# Fitting a small helical binder to an HPt domain

A histidine sat at one edge of the site, and histidine is the residue that gives this protein family its name. The target was an HPt (histidine phosphotransfer) domain-containing protein from Telmatospirillum, and the binder was a 71-residue minibinder. None of these binders was made or assayed, so all structures and effects on binding are predictions.

Target sequence: MSDKDSVEAAPSVEIDGERHFLVDQERLAILSEALGESKLTELTLTARQSILESAGELRANWQTGDVHAAGRSAHRLVGVAANFGWPALAAVARVIERACHDGTDGRQHAPQFEEILAASLAALSISPAG

Starting binder: MSKSLLERLEEAKEKAPNPYSLILDKATKIIREAKKDNGVSKKEAKEAVDFLVDYSGLTDKLARKFVEVVL

Predicted structure:
Amino acid sequence: MSDKDSVEAAPSVEIDGERHFLVDQERLAILSEALGESKLTELTLTARQSILESAGELRANWQTGDVHAAGRSAHRLVGVAANFGWPALAAVARVIERACHDGTDGRQHAPQFEEILAASLAALSISPAG
Amino acid sequence: MSKSLLERLEEAKEKAPNPYSLILDKATKIIREAKKDNGVSKKEAKEAVDFLVDYSGLTDKLARKFVEVVL
Repeated sequence: MSDKDSVEAAPSVEIDGERHFLVDQERLAILSEALGESKLTELTLTARQSILESAGELRANWQTGDVHAAGRSAHRLVGVAANFGWPALAAVARVIERACHDGTDGRQHAPQFEEILAASLAALSISPAG
Repeated sequence: MSKSLLERLEEAKEKAPNPYSLILDKATKIIREAKKDNGVSKKEAKEAVDFLVDYSGLTDKLARKFVEVVL
């Protein structure tokens, strides 16, 4: 029994005064229509890997204080997350990217980033028929 | 339909209201239309990959996988 009409856990978080879903199922449906479900699954697995790699790079760039590299890593996180249906992750990555454009590395956002990253990857599931 | 694949992608970028959230579904259509019109050479596929890395923020691996999947 689907619960999307009432208690539906469409989890969201507030970032800079706007609410963002952890997963954008409408976006994923658009991509599924364009690519097919099997190809979208392949891409989503690669996108998860890209997010984890870019998050690792961002953490390393915070350790060194490399503002430009942190900005590039955040930019990649925005692009992958926005395109593959993780709008909350895209939004927090965008906050970090903007901080880098303003001359800091954005590390003050690391606790929120890590919480949203973990929640976002956990929330996106490709439910096998069960 | 003499425009190159890269020119088509650049035009879509200029018209996009949100460069990150709209580019892949439009890029899918553009790449497939270019394939039907003129074919997509290996050089053109590489240019599309580099465009997606630069414009959409994708990693090189993800952009390559996306173009491979679309073609």

The site was helical. Alongside that histidine, His75, the target offered a nonpolar surface that included Leu43, Ala47, Val80 and Phe84, with polar residues such as Arg27, Glu42, Glu53 and Asn83 around it. Each mutant was compared with its parent, meaning the best design up to that point.

## The loop before helix 2 and the face of helix 4

We began with Y20D/I23D/L24Q/F66Y, which was predicted to be deleterious. The binder's Tyr20 had hydrogen-bonded to the target's His75 and rested against Val78 and Gly79. Asp20 traded all that for a salt bridge to the target's Arg94, while Asp23 found another with Arg27. In binder helix 2, Leu24 had covered the target's Asn83 and Phe84; Gln24 hydrogen-bonded to Asn83 but left Phe84. In helix 4, Tyr66 kept the target's Leu43 and added Phe84. Perhaps the new polar contacts could not repay the lost nonpolar ones, though no single substitution could be blamed.

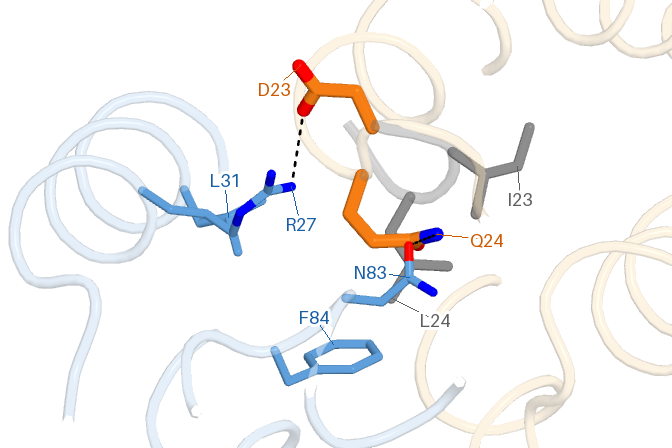
L24Q and I23D near the target's Arg27, Leu31, Asn83 and Phe84, with old side chains in gray, new ones in orange and target residues in blue. Dashes in these pictures mark polar contacts in a single prediction; the discussion ignores those that don't recur across predictions.

With K65Y, computed binding went down. Lys65, in binder helix 4, had done two jobs, pairing its charge with the target's Glu42 and laying its carbon chain against Leu43. Tyrosine could not form the salt bridge and only grazed Leu43. Elsewhere, binder Tyr20 lost the target's Gly79, and binder Thr28 lost Leu35. A long, positive side chain seemed the better match for this half-charged, half-greasy spot.

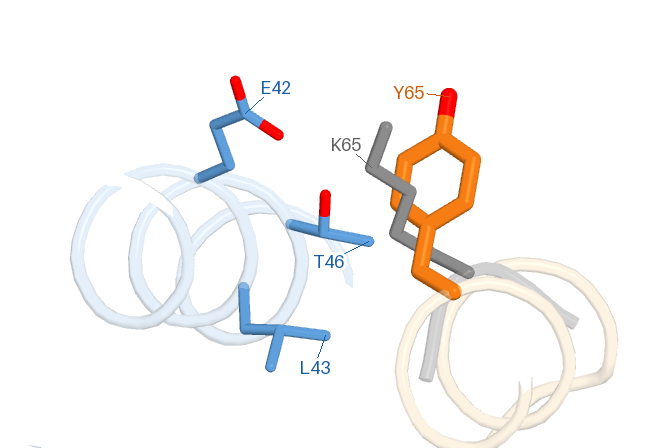
K65Y beside the target's Glu42, Leu43 and Thr46.

L62K was predicted to be severely damaging. Leu62, also in binder helix 4, had nestled among the target's Thr46, Ala47, Val80 and Phe84. With lysine there, the binder could no longer be placed reliably. The likely reason was the cost of taking a charge out of water and burying it in a largely nonpolar pocket.

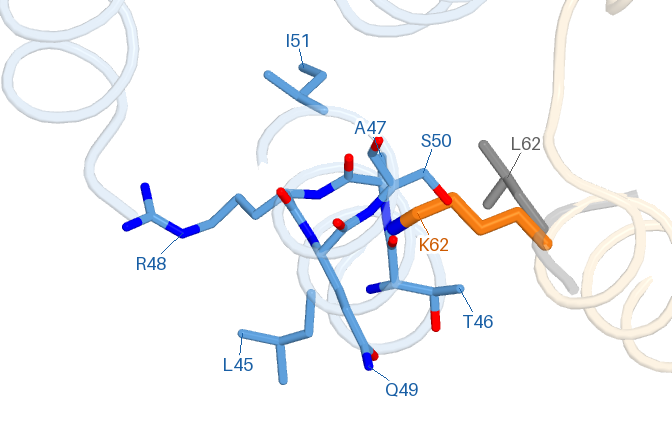
L62K, laid onto the parent's pose, near the target's Thr46, Ala47 and Ser50.

D54E/K61R was predicted to be neutral. Asp54, in binder helix 3, had just brushed the target's His75, and Glu54 found no lasting partner. In helix 4, Lys61 had only skimmed the target's Thr46 and Glu53, whereas Arg61 made a salt bridge to Glu53. That bridge brought no evident net gain, possibly because water competes well for exposed charges, and the parent stayed.

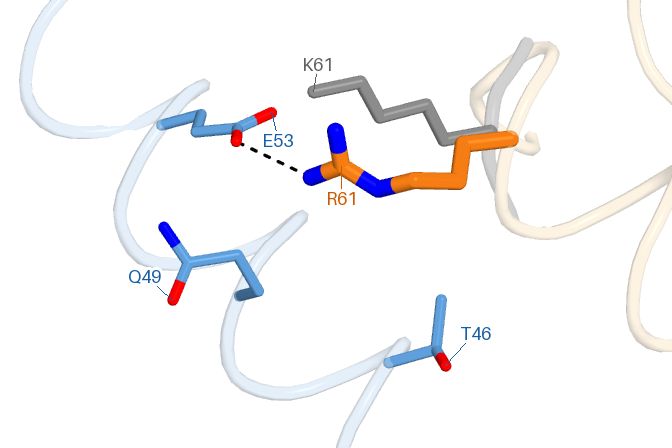
K61R with the target's Thr46, Gln49 and Glu53.

## The surface around the target's Val80 and Phe84

For L24I/S56N/L58A/L62M, the predicted effect was negative. On the binder, Ile24 preserved leucine's contacts, and Asn56 remained as peripheral as serine had been. But Ala58, in the loop before helix 4, lost leucine's hold on the target's Val80, and Met62 also let go of Val80 while reaching Leu43. Binder Val69 picked up the target's Leu35, as Thr28 lost it and Thr59 stopped leaning on Ser50. Uncovering Val80 was a plausible cause, although the substitutions were not separated.

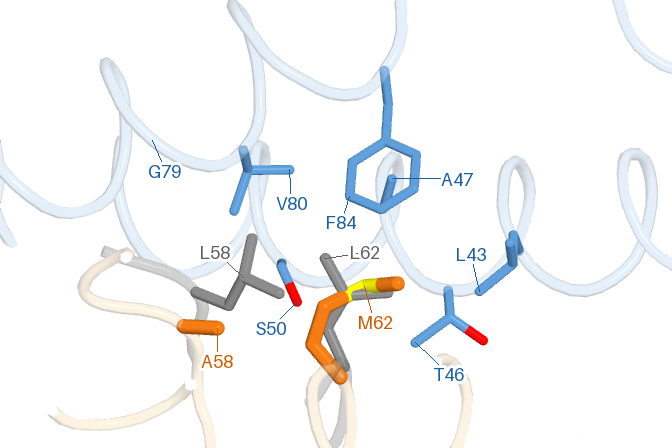
L62M and L58A among the target's Leu43, Thr46, Ala47, Val80 and Phe84.

Y20N/F66H was computed to be unfavorable. The binder's Asn20 kept a hydrogen bond to the target's His75 and added one to Glu97, but gave up the ring's contacts with Val78 and Gly79. Binder His66 still met the target's Leu43, now with a smaller, more polar ring. Either substitution could have been responsible, and the extra hydrogen bond did not rescue the pair.

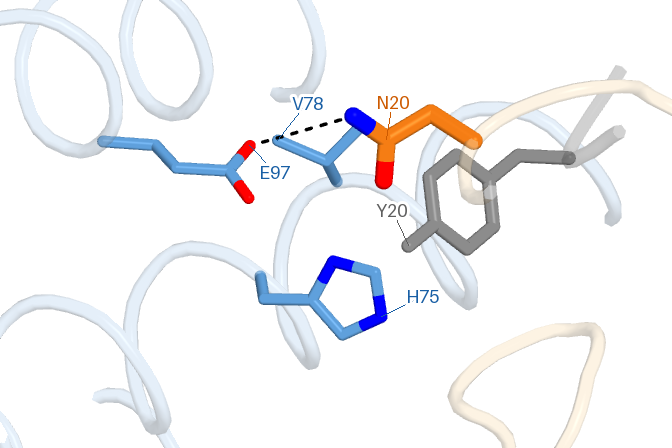
Y20N near the target's His75, Val78 and Glu97, with the old binder laid onto the new pose.

Next came L22F/L24K/D54I/L62K, and computed binding fell sharply. No dependable bound arrangement emerged. The binder's Leu22 and Asp54 had been marginal to the interface, but Leu24 and Leu62 had both touched the target's Phe84, and both now carried a charge. Since L62K alone had already been enough to unsettle the complex, this mutant told us little about the other three substitutions.

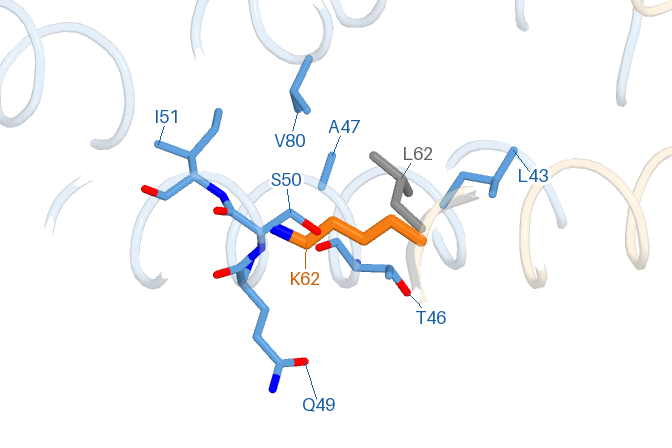
L62K in this mutant, laid onto the parent's pose, with the target's Leu43, Thr46, Ala47 and Val80.

L58R was predicted to be strongly deleterious. The binder's Leu58 had lain against the target's Val80, and with arginine in its place the model settled on no trustworthy complex. Presumably a long, charged side chain found neither room nor a partner on that close, nonpolar surface.

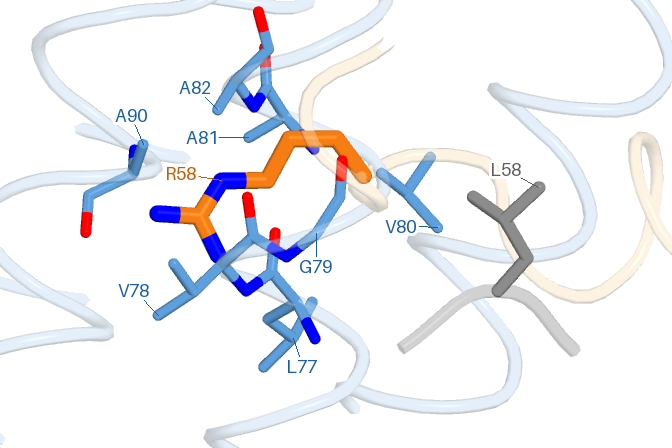
L58R, laid onto the parent's pose, near the target's Val78, Gly79, Val80 and Ala82.

L22F on its own was predicted to be tolerated, with essentially no change. In the binder loop before helix 2, leucine had made glancing contact with the target's Arg27 and Asn83. The phenylalanine ring settled against Arg27, as aromatic rings often do, but this edge contact apparently counted for little. The starting design remained the parent.

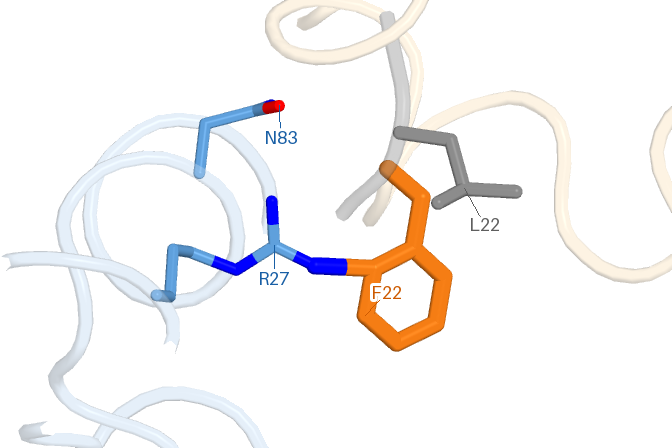
L22F next to the target's Arg27 and Asn83.

With L62V, computed binding went up. The binder's Val62 touched the same target residues as leucine had, Thr46, Ala47, Val80 and Phe84, but the surroundings shifted. The backbone of binder Ser56 gained a hydrogen bond to the target's Asn83, and binder Thr59 moved off Ser50 to take over Val80 from Leu58. Binder Val69 lost the target's Leu43. Our inference was that a shorter side chain, still nonpolar, let the binder seat itself more comfortably. This mutant became the parent.

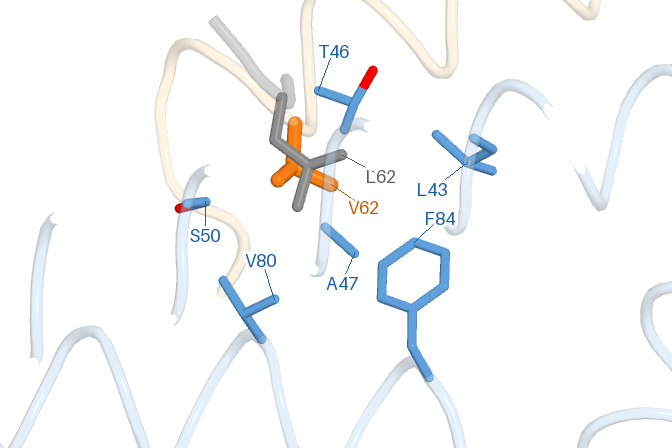
L62V among the target's Thr46, Ala47, Val80 and Phe84.

## The rim near the target's Leu35 and Glu42

Y20K/T28A was predicted to be beneficial, and both substitutions were carried forward. In the new parent, binder Tyr20 was already away from the target's His75 and only brushed Asn83; Lys20 made no persistent contact. In binder helix 2, Thr28 had rested on the target's Ala34 and Leu35, while Ala28 scarcely reached Leu35. The contacts did not explain the gain. Alanine does suit helices better than threonine, but that idea was not tested separately.

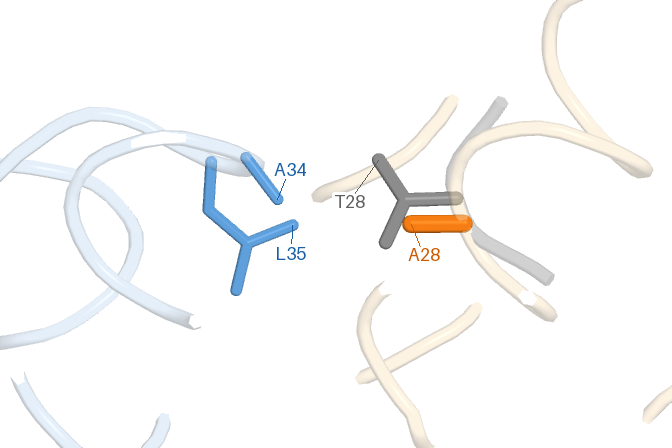
T28A opposite the target's Ala34 and Leu35.

The predicted effect of R32E/F66M was negative. Arg32, in binder helix 2, had hydrogen-bonded to the backbone of the target's Ala34, despite lying near the positive Lys39. Glu32 lost that bond and formed no salt bridge to Lys39. Binder Met66 kept the target's Leu43, but with a flexible chain in place of a ring. Meanwhile, binder Asp25 regained a salt bridge to the target's Arg27, and Thr59 lost Val80. Removing a like-charge neighbor had not been enough, and the cost could have come from either position.

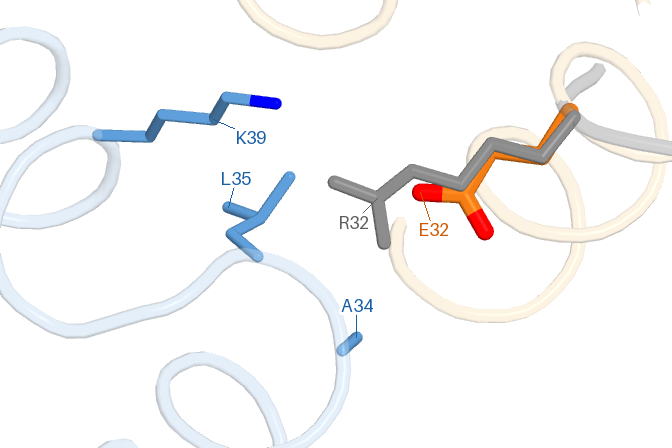
R32E near the target's Ala34, Leu35 and Lys39.

S56Y/K65V was predicted to be damaging. Binder Tyr56 retained the backbone hydrogen bond to the target's Asn83 and added side-chain contact with it. Binder Val65 still touched the target's Leu43 and Thr46, but lost Glu42 and the salt bridge. The echo of K65Y made that missing charge the likelier explanation, though the tyrosine could not be cleared.

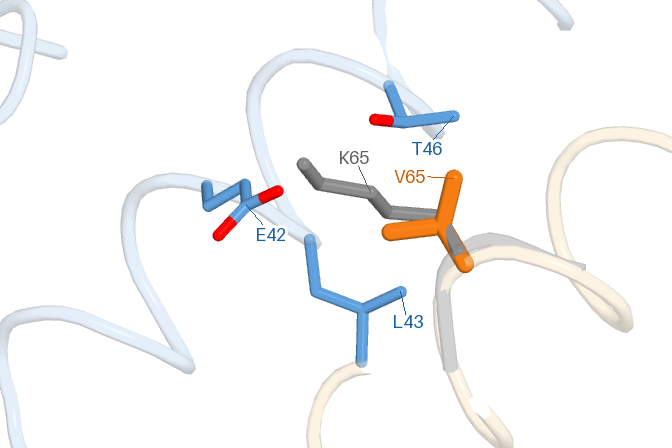
K65V with the target's Glu42, Leu43 and Thr46.

## The target's His75, Asn83 and Ala34

A34F/G57Q was computed to be favorable and became the parent. Position 34, in binder helix 2, had no stable contact with the target either before or after. In the loop following helix 3, Gly57 had merely skirted the target's Arg76, Gly79 and Val80. Gln57 hydrogen-bonded to both the backbone and the side chain of the target's His75, and lay against His75 and Gly79. Glutamine has reach, and its amide can both donate and accept hydrogen bonds. It was the probable source of the gain, although it was never tried without Phe34.

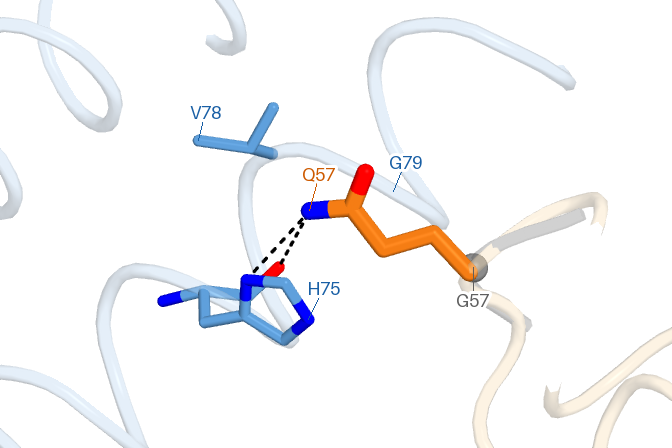
G57Q beside the target's His75, Val78 and Gly79.

L22F/I23G/K42E/S56H was predicted to be advantageous, and all four substitutions were kept. Binder Leu22 had by now come to rest against the target's Arg27, Ala82 and Asn83, and Phe22 gave up those contacts. Binder positions 23 and 42 stayed clear of the target. His56, in binder helix 3, preserved the bond to the target's Asn83, which ran through the binder's backbone. Nothing in these contacts accounted for the improvement.

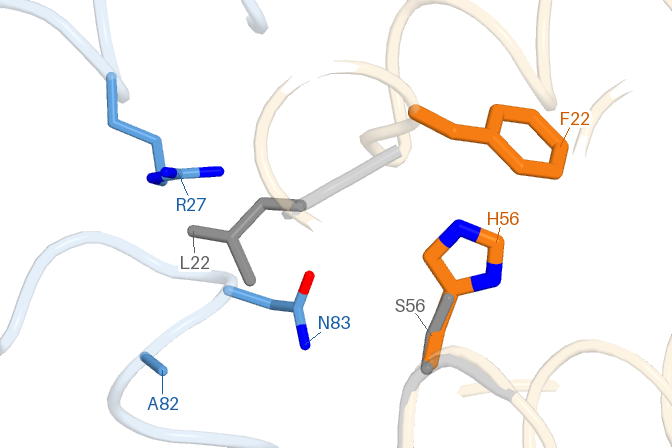
S56H and L22F near the target's Arg27, Ala82 and Asn83.

R32Q was predicted to be neutral, so the parent was retained. Binder Gln32 lost arginine's hydrogen bond to the backbone of the target's Ala34, and binder Phe66 lost a contact with Leu35. That hydrogen bond therefore seemed dispensable, at least in this parent, and was a doubtful explanation for the earlier R32E/F66M result.

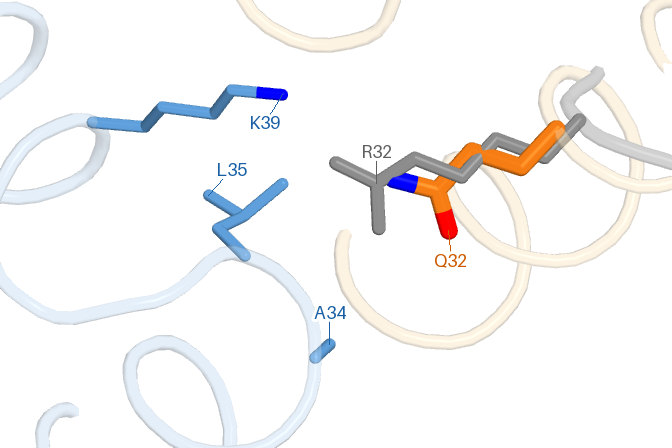
R32Q near the target's Ala34, Leu35 and Lys39.

## The whole interface

The best design carried Y20K/L22F/I23G/T28A/A34F/K42E/S56H/G57Q/L62V. It was predicted to be far more favorable than the start, and its interface was modelled with confidence.

Final binder: MSKSLLERLEEAKEKAPNPKSFGLDKAAKIIREFKKDNGVSEKEAKEAVDFLVDYHQLTDKVARKFVEVVL

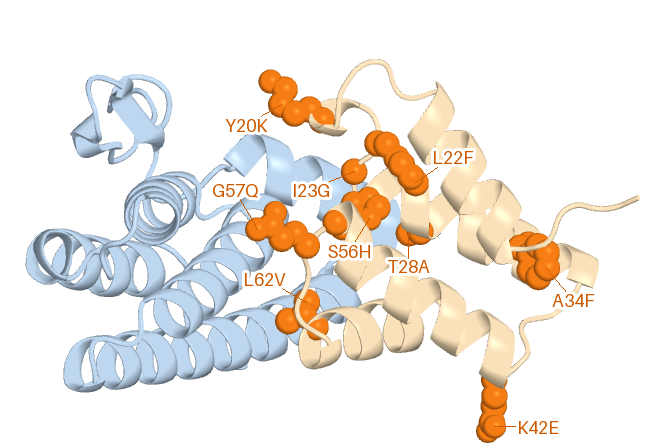
The final complex, with the target in pale blue, the binder in pale orange and side chains that differ from the start as orange spheres.

So what did this target want? The predictions favored a compact nonpolar residue at binder position 62, facing the target's Thr46, Ala47, Val80 and Phe84; valine there was the only gain traced to a single substitution. Around it, the best design kept binder Leu24 against the target's Asn83 and Phe84, Leu58 against Asn83, and Phe66 against Leu35 and Leu43. Every mutant that replaced one of these fared worse, although positions 24 and 66 were never changed alone.

At the polar margins, the predictions favored lysine at binder position 65 for the target's Glu42, and probably glutamine at 57 for His75. Binder Thr59 hydrogen-bonded to the target's Ser50 and covered Val80, Lys61 paired with Glu53, and backbone hydrogen bonds linked binder positions 56 and 69 to the target's Asn83 and Lys39. Binder positions 22, 32, 54 and 61 tolerated some variation.

Above all, the predictions argued against a long, positively charged side chain at binder position 58 or 62. They also discouraged removing the charge at 65, or giving up nonpolar contact in the hope that new salt bridges and hydrogen bonds at the edge would pay for it.